The target was the hydrogenase maturation factor HypA from Helicobacter.

Target sequence: MHEFSIVASLIENCERIAKENNAESIFEIYLEIGRRSGVNAALLQRAFEEFKVGSMCDGAKLFIEDVEVEVFCEFCKKQSQVVEICYTKCPLCQNEGVKIVKGTEMLIKRLVME

Starting binder sequence: QLIIVIRDGYKIAIERRDGRVVFRKLGPISREAFERVVEENLSPEERRQAYEFLRENPDFLRAQ

All structures and outcomes here were computed by a prediction model, and none was measured in an assay.

Step 1 changed the binder's Gln1 to Val, Arg7 to Asp and Asn41 to Asp. In the first strand, Gln1 had rested against target Val112 and Glu114, and Arg7 against target Lys109; Asn41, in the first helix, had hydrogen-bonded to target Arg110. By the model's reckoning, the variant was a weaker binder than the starting design, which remained the running best. Both aspartates formed salt bridges with their basic partners, but Val1 only grazed the target. The new charge pairs, perhaps costly to desolvate, apparently did not repay what was lost.

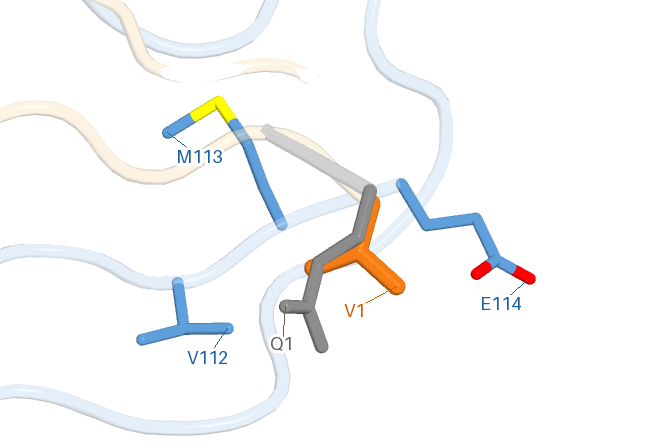
Gln1 to Val, with the old side chain in gray, the new one in orange, and target Val112, Met113 and Glu114 in blue. The close-ups each come from a single predicted structure, whose polar contacts are dashed; the text follows the consensus of the predictions, so the two can differ.

Step 2 changed Lys11 to Ala in the binder's second strand, where the lysine had made no lasting target contact. Predicted affinity stayed near that of the running best, and the replacement was not kept. Alanine was equally uninvolved, suggesting that this side chain mattered little.

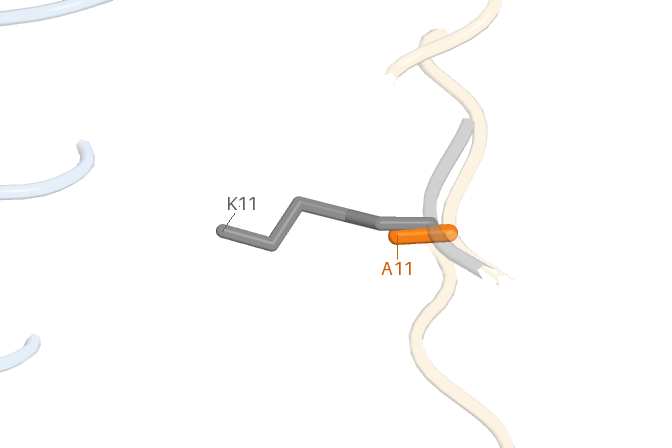
Lys11 to Ala, with no target residue near enough to be drawn.

Step 3 changed Val5 to Asp and Ile6 to Phe in the binder's first strand. Val5 had brushed target Lys109, while Ile6 had packed against target Ile108 and shared a backbone hydrogen bond with target Lys109. Predicted binding went down sharply. The model could not place the variant reliably. Aspartate generally suits strands poorly and may have unsettled this one, although the step did not separate the two replacements.

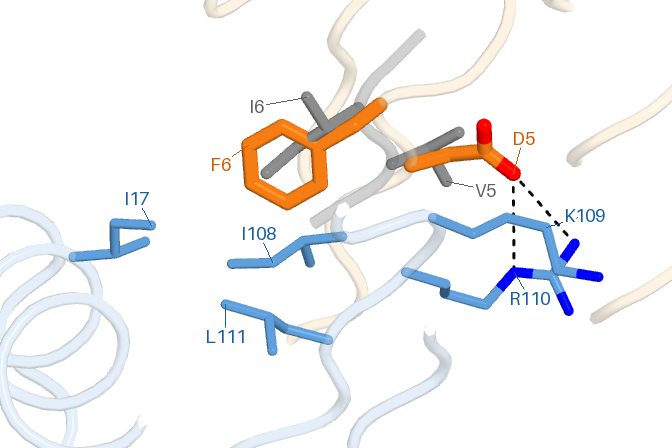
Ile6 to Phe and Val5 to Asp, with target Ile17 and Ile108 through Leu111.

Step 4 changed the binder's Arg7 to Gly and Lys11 to Ala. Only Arg7 had touched the target, at Lys109. The pair was classed as affinity-enhancing in the prediction and became the running best. Gly7 scarcely reached that lysine, and Ala11 made no steady contact. Since Ala11 alone had been neutral, the gain probably came from position 7, possibly through relief of repulsion between two positive side chains.

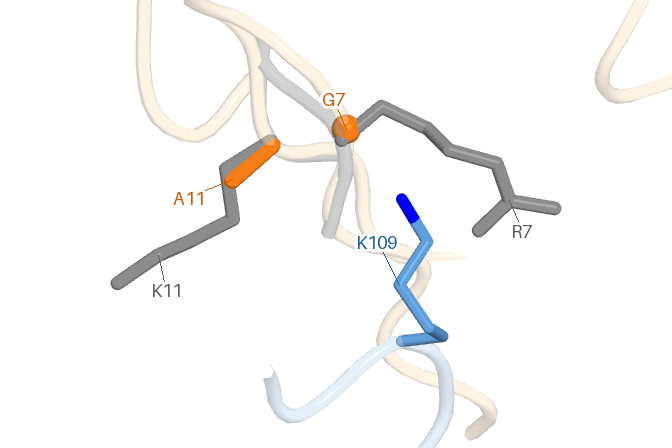
Arg7 to Gly and Lys11 to Ala, with target Lys109.

Step 5 changed the binder's Val5 to Thr, Arg24 to Asp and Leu26 to Asn. In the running best, Val5 lay against target Arg110, and third-strand Arg24 hydrogen-bonded to target Asn21, which the loop residue Leu26 grazed. The model reckoned this variant a far weaker binder. No dependable arrangement emerged, so the charge reversal at position 24 was only one plausible cause.

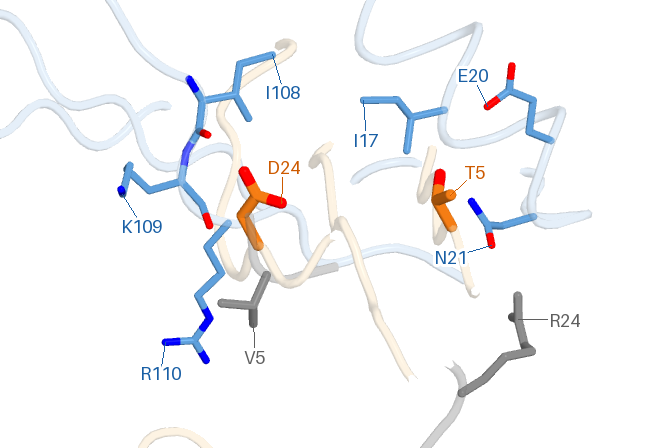
Val5 to Thr and Arg24 to Asp, overlaid on the earlier design's pose, with target residues including Glu20, Asn21 and Arg110.

Step 6 changed the binder's Leu2 to Ala, Ile6 to Phe and Leu26 to Pro. Leu2 had packed against target Asn21 and Met113, pairing with the latter's backbone; Ile6 had met target Ile108 and Lys109, and Leu26 had skimmed target Asn21. Modelled affinity was roughly retained, and the running best stood. Ala2 kept only the backbone bond, Pro26 made no steady contact, and binder Ile4 lost target Ile17. Phe6, however, reached target Ile17, Ile108, Lys109 and Leu111, which may have offset those losses. Its tolerance here pointed to Asp5 as the likelier problem in step 3.

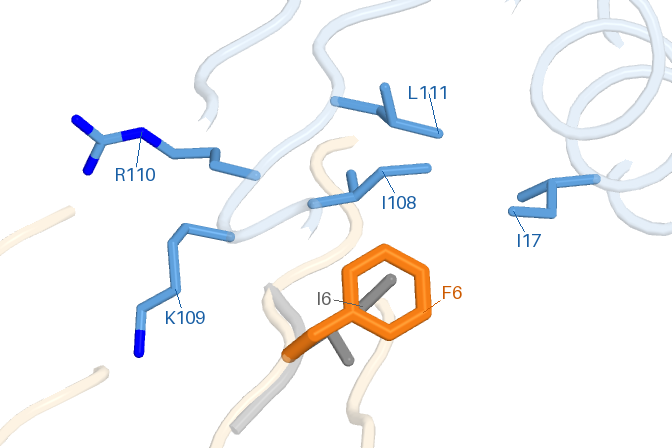
Ile6 to Phe, with target Ile17 and Ile108 through Leu111.

Step 7 changed the binder's Leu2 to Phe and Arg24 to His. Both had contacted target Asn21, and Leu2 also target Met113. Computed binding fell steeply. The complex was too uncertain for contacts to be assigned. A rigid ring may have crowded position 2, or histidine may have lacked arginine's reach.

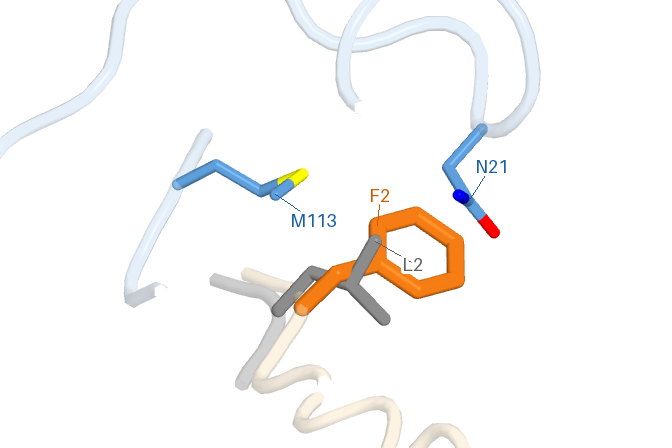
Leu2 to Phe, with target Asn21 and Met113.

Step 8 changed the binder's Leu2 to Met and Arg24 to Val, again exchanging two neighbors of target Asn21. The prediction classed the pair as strongly affinity-reducing. Met2 preserved the packing and backbone bond with target Met113, but neither new residue engaged target Asn21. Because alanine had been tolerated at position 2, loss of the Arg24 hydrogen bond seemed the likelier cause.

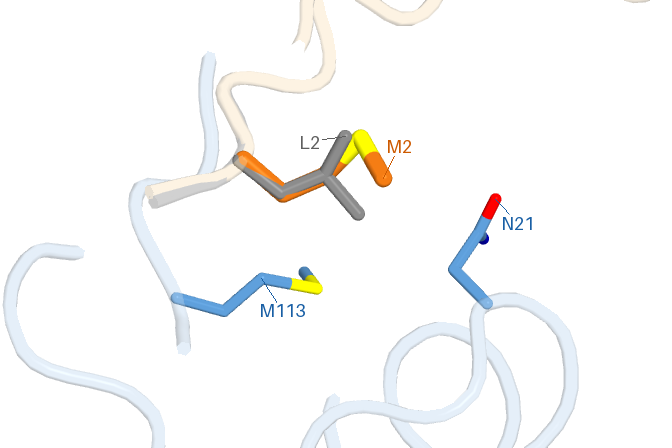
Leu2 to Met, with target Asn21 and Met113.

Step 9 changed the binder's Leu2 to Pro, Ile3 to Pro and Arg24 to Phe. Leu2 had contacted target Asn21 and Met113, Ile3 target Arg110 and Val112, and Arg24 target Asn21. By the model's estimate, the variant bound far more weakly than the running best. It had no trustworthy placement. Proline lacks the backbone amide hydrogen used in strand pairing, so two in succession probably disrupted the strand, on top of any cost of losing Arg24.

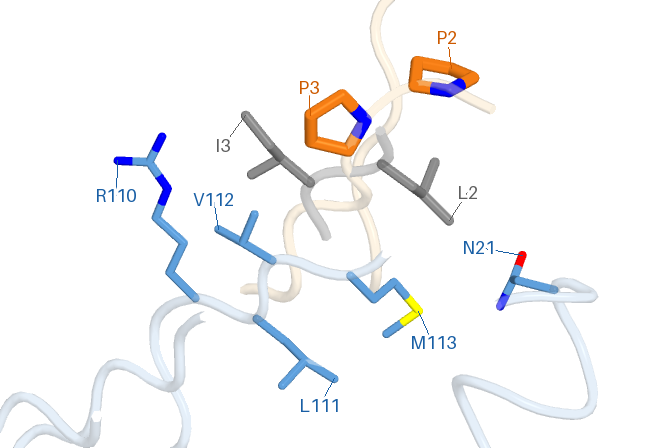
Leu2 to Pro and Ile3 to Pro, with target Asn21 and Arg110 through Met113.

Step 10 changed the binder's Gln1 to Tyr, Ile3 to Val and Arg24 to Asn. Gln1 had lain against target Glu114, Ile3 had covered target Arg110 and Val112, and Arg24 had bonded to target Asn21. Predicted affinity was greatly diminished. Tyr1 moved onto target Val112, Val3 kept both partners, and binder Leu26 settled against target Asn21, but Asn24 held no contact. The missing hydrogen bond was again a candidate, though tyrosine could also have contributed.

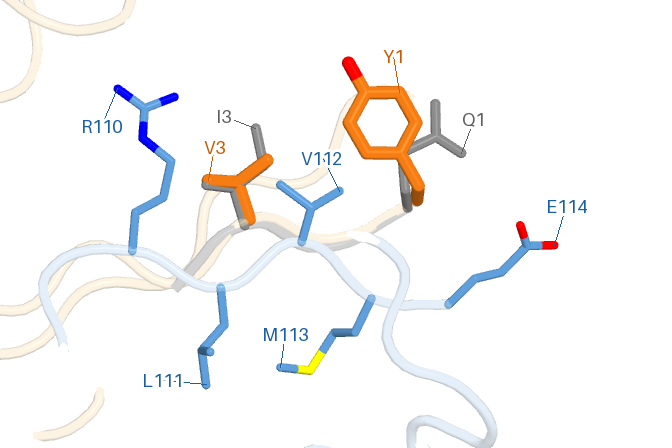
Ile3 to Val and Gln1 to Tyr, with target Arg110 through Glu114.

Step 11 changed only the binder's Leu2 to Gln, where leucine had packed against target Asn21 and Met113. Predicted binding went up, and the variant became the running best. Gln2 kept the backbone pairing with target Met113 and added a hydrogen bond to the backbone of target Asn21, although binder Ile3 lost target Val112. Carbonyls near the end of a helix often lack partners, which may explain why an amide suited this spot.

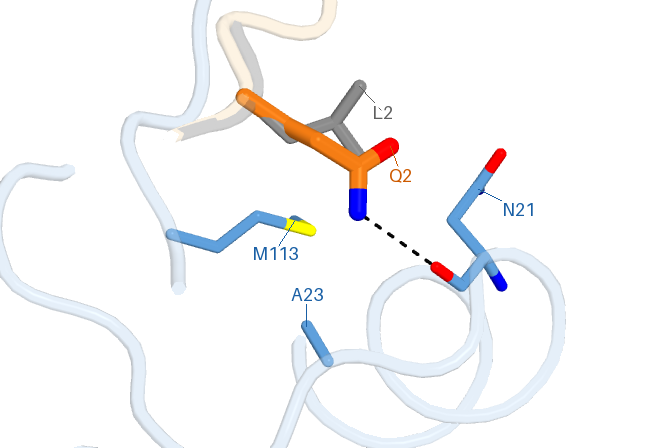
Leu2 to Gln, with target Asn21, Ala23 and Met113.

Step 12 changed the binder's Val22 to Gly, Asn41 to Leu and Leu61 to Phe. Asn41 had hydrogen-bonded to target Arg110, whereas Val22, in the third strand, and Leu61, in a loop, had no regular target partners. The combination was predicted to be affinity-enhancing and was carried forward as the running best. Leu41 packed against target Arg110, binder Ile3 regained target Val112, and Gly22 and Phe61 stayed out of contact. Nonpolar packing along the arginine's aliphatic stem was a plausible reason, but indirect effects of the other two replacements could not be excluded.

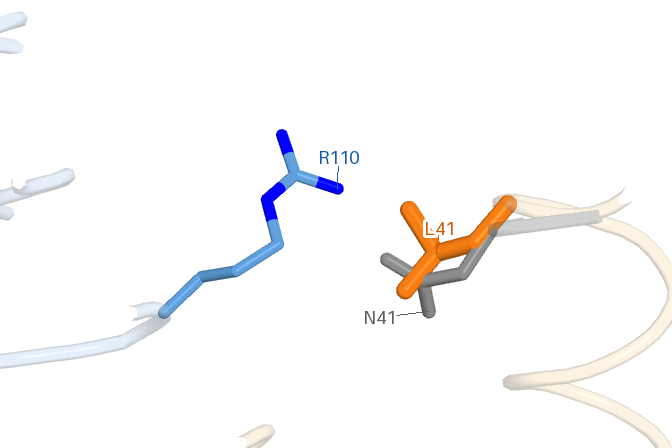
Asn41 to Leu, with target Arg110.

Step 13 changed the binder's Gln2 to Arg and Ile6 to Gln. Gln2 had bonded to the target backbone at Asn21 and Met113, and Ile6 at Lys109. The model judged the variant a much weaker binder than the running best. Strand pairing survived, with Arg2 now packing against target Met113 and bonding to the backbone of target Asn22, and Gln6 to that of target Ile108. These bonds apparently did not compensate for losing the one to target Asn21, or for placing a polar group beside a hydrophobic patch.

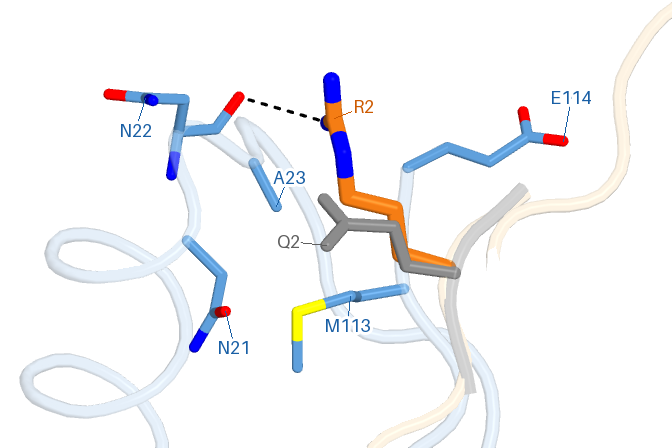
Gln2 to Arg, with target Asn21, Asn22, Ala23, Met113 and Glu114.

Step 14 changed the binder's Gln1 to Tyr alone. In the running best, Gln1 rested on target Val112. Computed affinity was severely diminished. Tyr1 touched target Val112 and Glu114, but binder Ile3 lost target Val112 and binder Ile4 lost target Ile17. The bulky ring seemed to gain its contacts at the expense of packing farther along the strand.

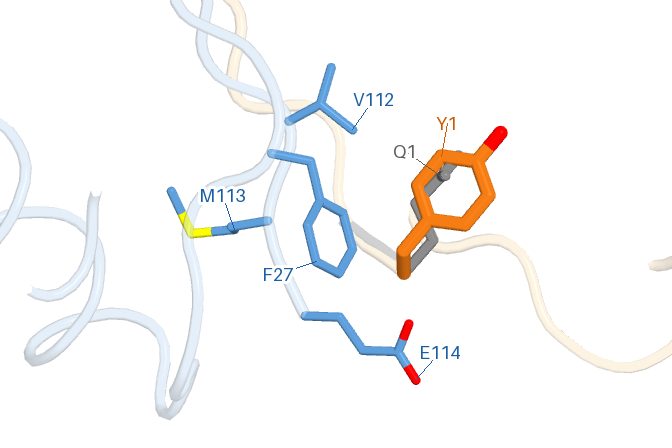
Gln1 to Tyr, with target Phe27, Val112, Met113 and Glu114.

Step 15 changed the binder's Ile3 to Leu and Leu41 to Arg. Both had leaned on target Arg110, and Ile3 also on target Val112. Modelled binding dropped a long way. The binder shifted: Leu3 met target Phe27 and Val112, while Arg41 touched that valine and formed a salt bridge with target Glu28. Binder Ile4 took over the backbone pairing with target Met113 and binder Val5 gained packing, but Gln1 and Gln2 lost their contacts. Repulsion between Arg41 and target Arg110 may have encouraged this slip in strand register.

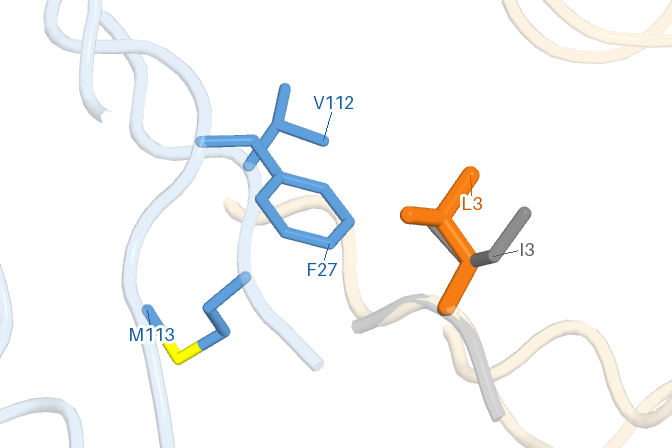
Ile3 to Leu, with the old binder overlaid on the new pose beside target Phe27, Val112 and Met113.

Step 16 changed the binder's Ile3 to Val, Ile4 to Val and Arg24 to Asn. Ile3 had touched target Arg110 and Val112; Ile4 had packed against target Ile17, Asn21 and Met113 and paired with target Leu111; Arg24 had bonded to target Asn21. The model classed the set as strongly affinity-reducing. The valines preserved most contacts, but both Val4 and Asn24 lost target Asn21, suggesting that shorter side chains loosened the hold on the target helix.

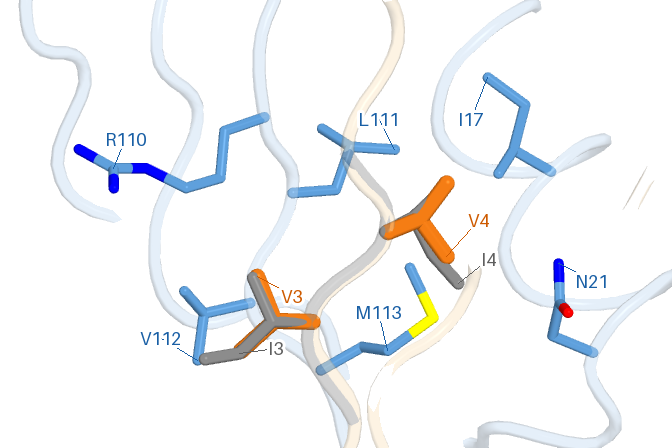
Ile4 to Val and Ile3 to Val, with target Ile17, Asn21 and Arg110 through Met113.

Step 17 changed the binder's Gln2 to Tyr and Arg24 to Gln. Each had hydrogen-bonded to target Asn21, and Gln2 also to target Met113. By the model's reckoning, the variant was a far poorer binder than the running best. Its position on the target was unresolved, leaving the loss of both bonds to that asparagine a reasonable but unconfirmed explanation.

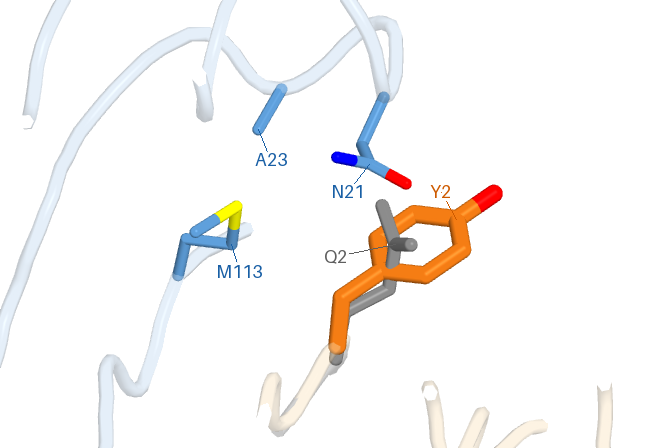
Gln2 to Tyr, with target Asn21, Ala23 and Met113.

Step 18 changed the binder's Ile6 to Val and Arg24 to Lys. Ile6 had paired with the backbone of target Lys109, and Arg24 had bonded to target Asn21. Predicted affinity was much reduced against the running best. Val6 kept the pairing and added packing on target Lys109, but Lys24 found no steady partner and binder Ile4 lost target Ile17. Positive charge alone thus seemed a poor substitute for arginine's longer, branched hydrogen-bond donor, although Val6 may have shared the responsibility.

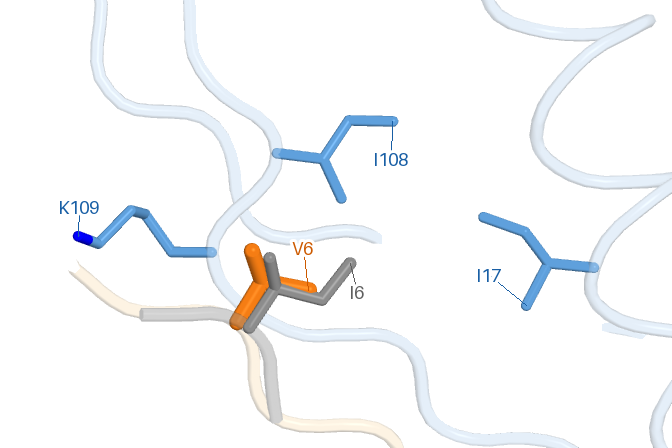
Ile6 to Val, with target Ile17, Ile108 and Lys109.

The best design overall came from step 12 and carried Leu2 to Gln, Arg7 to Gly, Lys11 to Ala, Val22 to Gly, Asn41 to Leu and Leu61 to Phe. It was predicted to bind far better than the starting design, with a confidently modelled interface.

Final binder sequence: QQIIVIGDGYAIAIERRDGRVGFRKLGPISREAFERVVEELLSPEERRQAYEFLRENPDFFRAQ

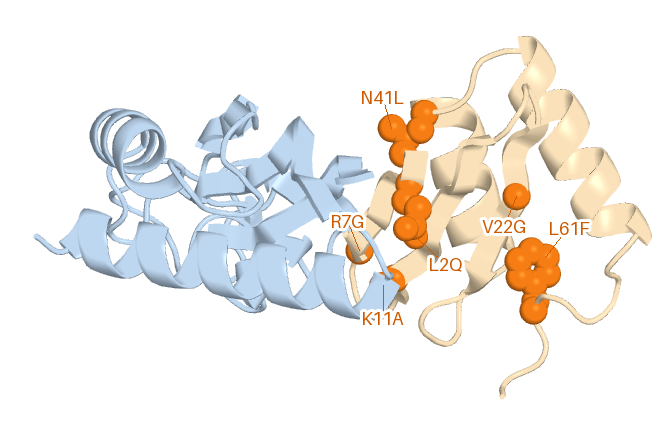
The whole final complex, with the target in pale blue, the binder in pale orange, and side chains that differ from the start as orange spheres.

The predictions favored a binder whose first strand paired with a strand of HypA, with binder positions 2, 4 and 6 bonding to the backbones of target Met113, Leu111 and Lys109, respectively. On one face, they favored surrounding target Asn21 with glutamine at position 2, isoleucine at position 4, which also reached target Ile17 and Met113, and arginine at position 24. Gln2 improved predicted binding by itself. Every variant lacking Arg24 fared far worse, although each also carried other replacements. On the other face, the favored arrangement was aliphatic packing, with binder Ile3 on target Arg110 and Val112 and binder Leu41 on the same arginine. Position 6 accommodated hydrophobic isoleucine or phenylalanine, and glycine appeared preferable to arginine at position 7, beside target Lys109.

The predictions disfavored tyrosine at binder position 1. On the weaker evidence of combined replacements, they also argued against prolines in the pairing strand, polar residues at positions 5 and 6, aromatic residues or arginine at position 2, and either charge at position 41. Added salt bridges and hydrogen bonds brought no predicted benefit in variants that gave up existing packing, the strand register or the bonds to target Asn21.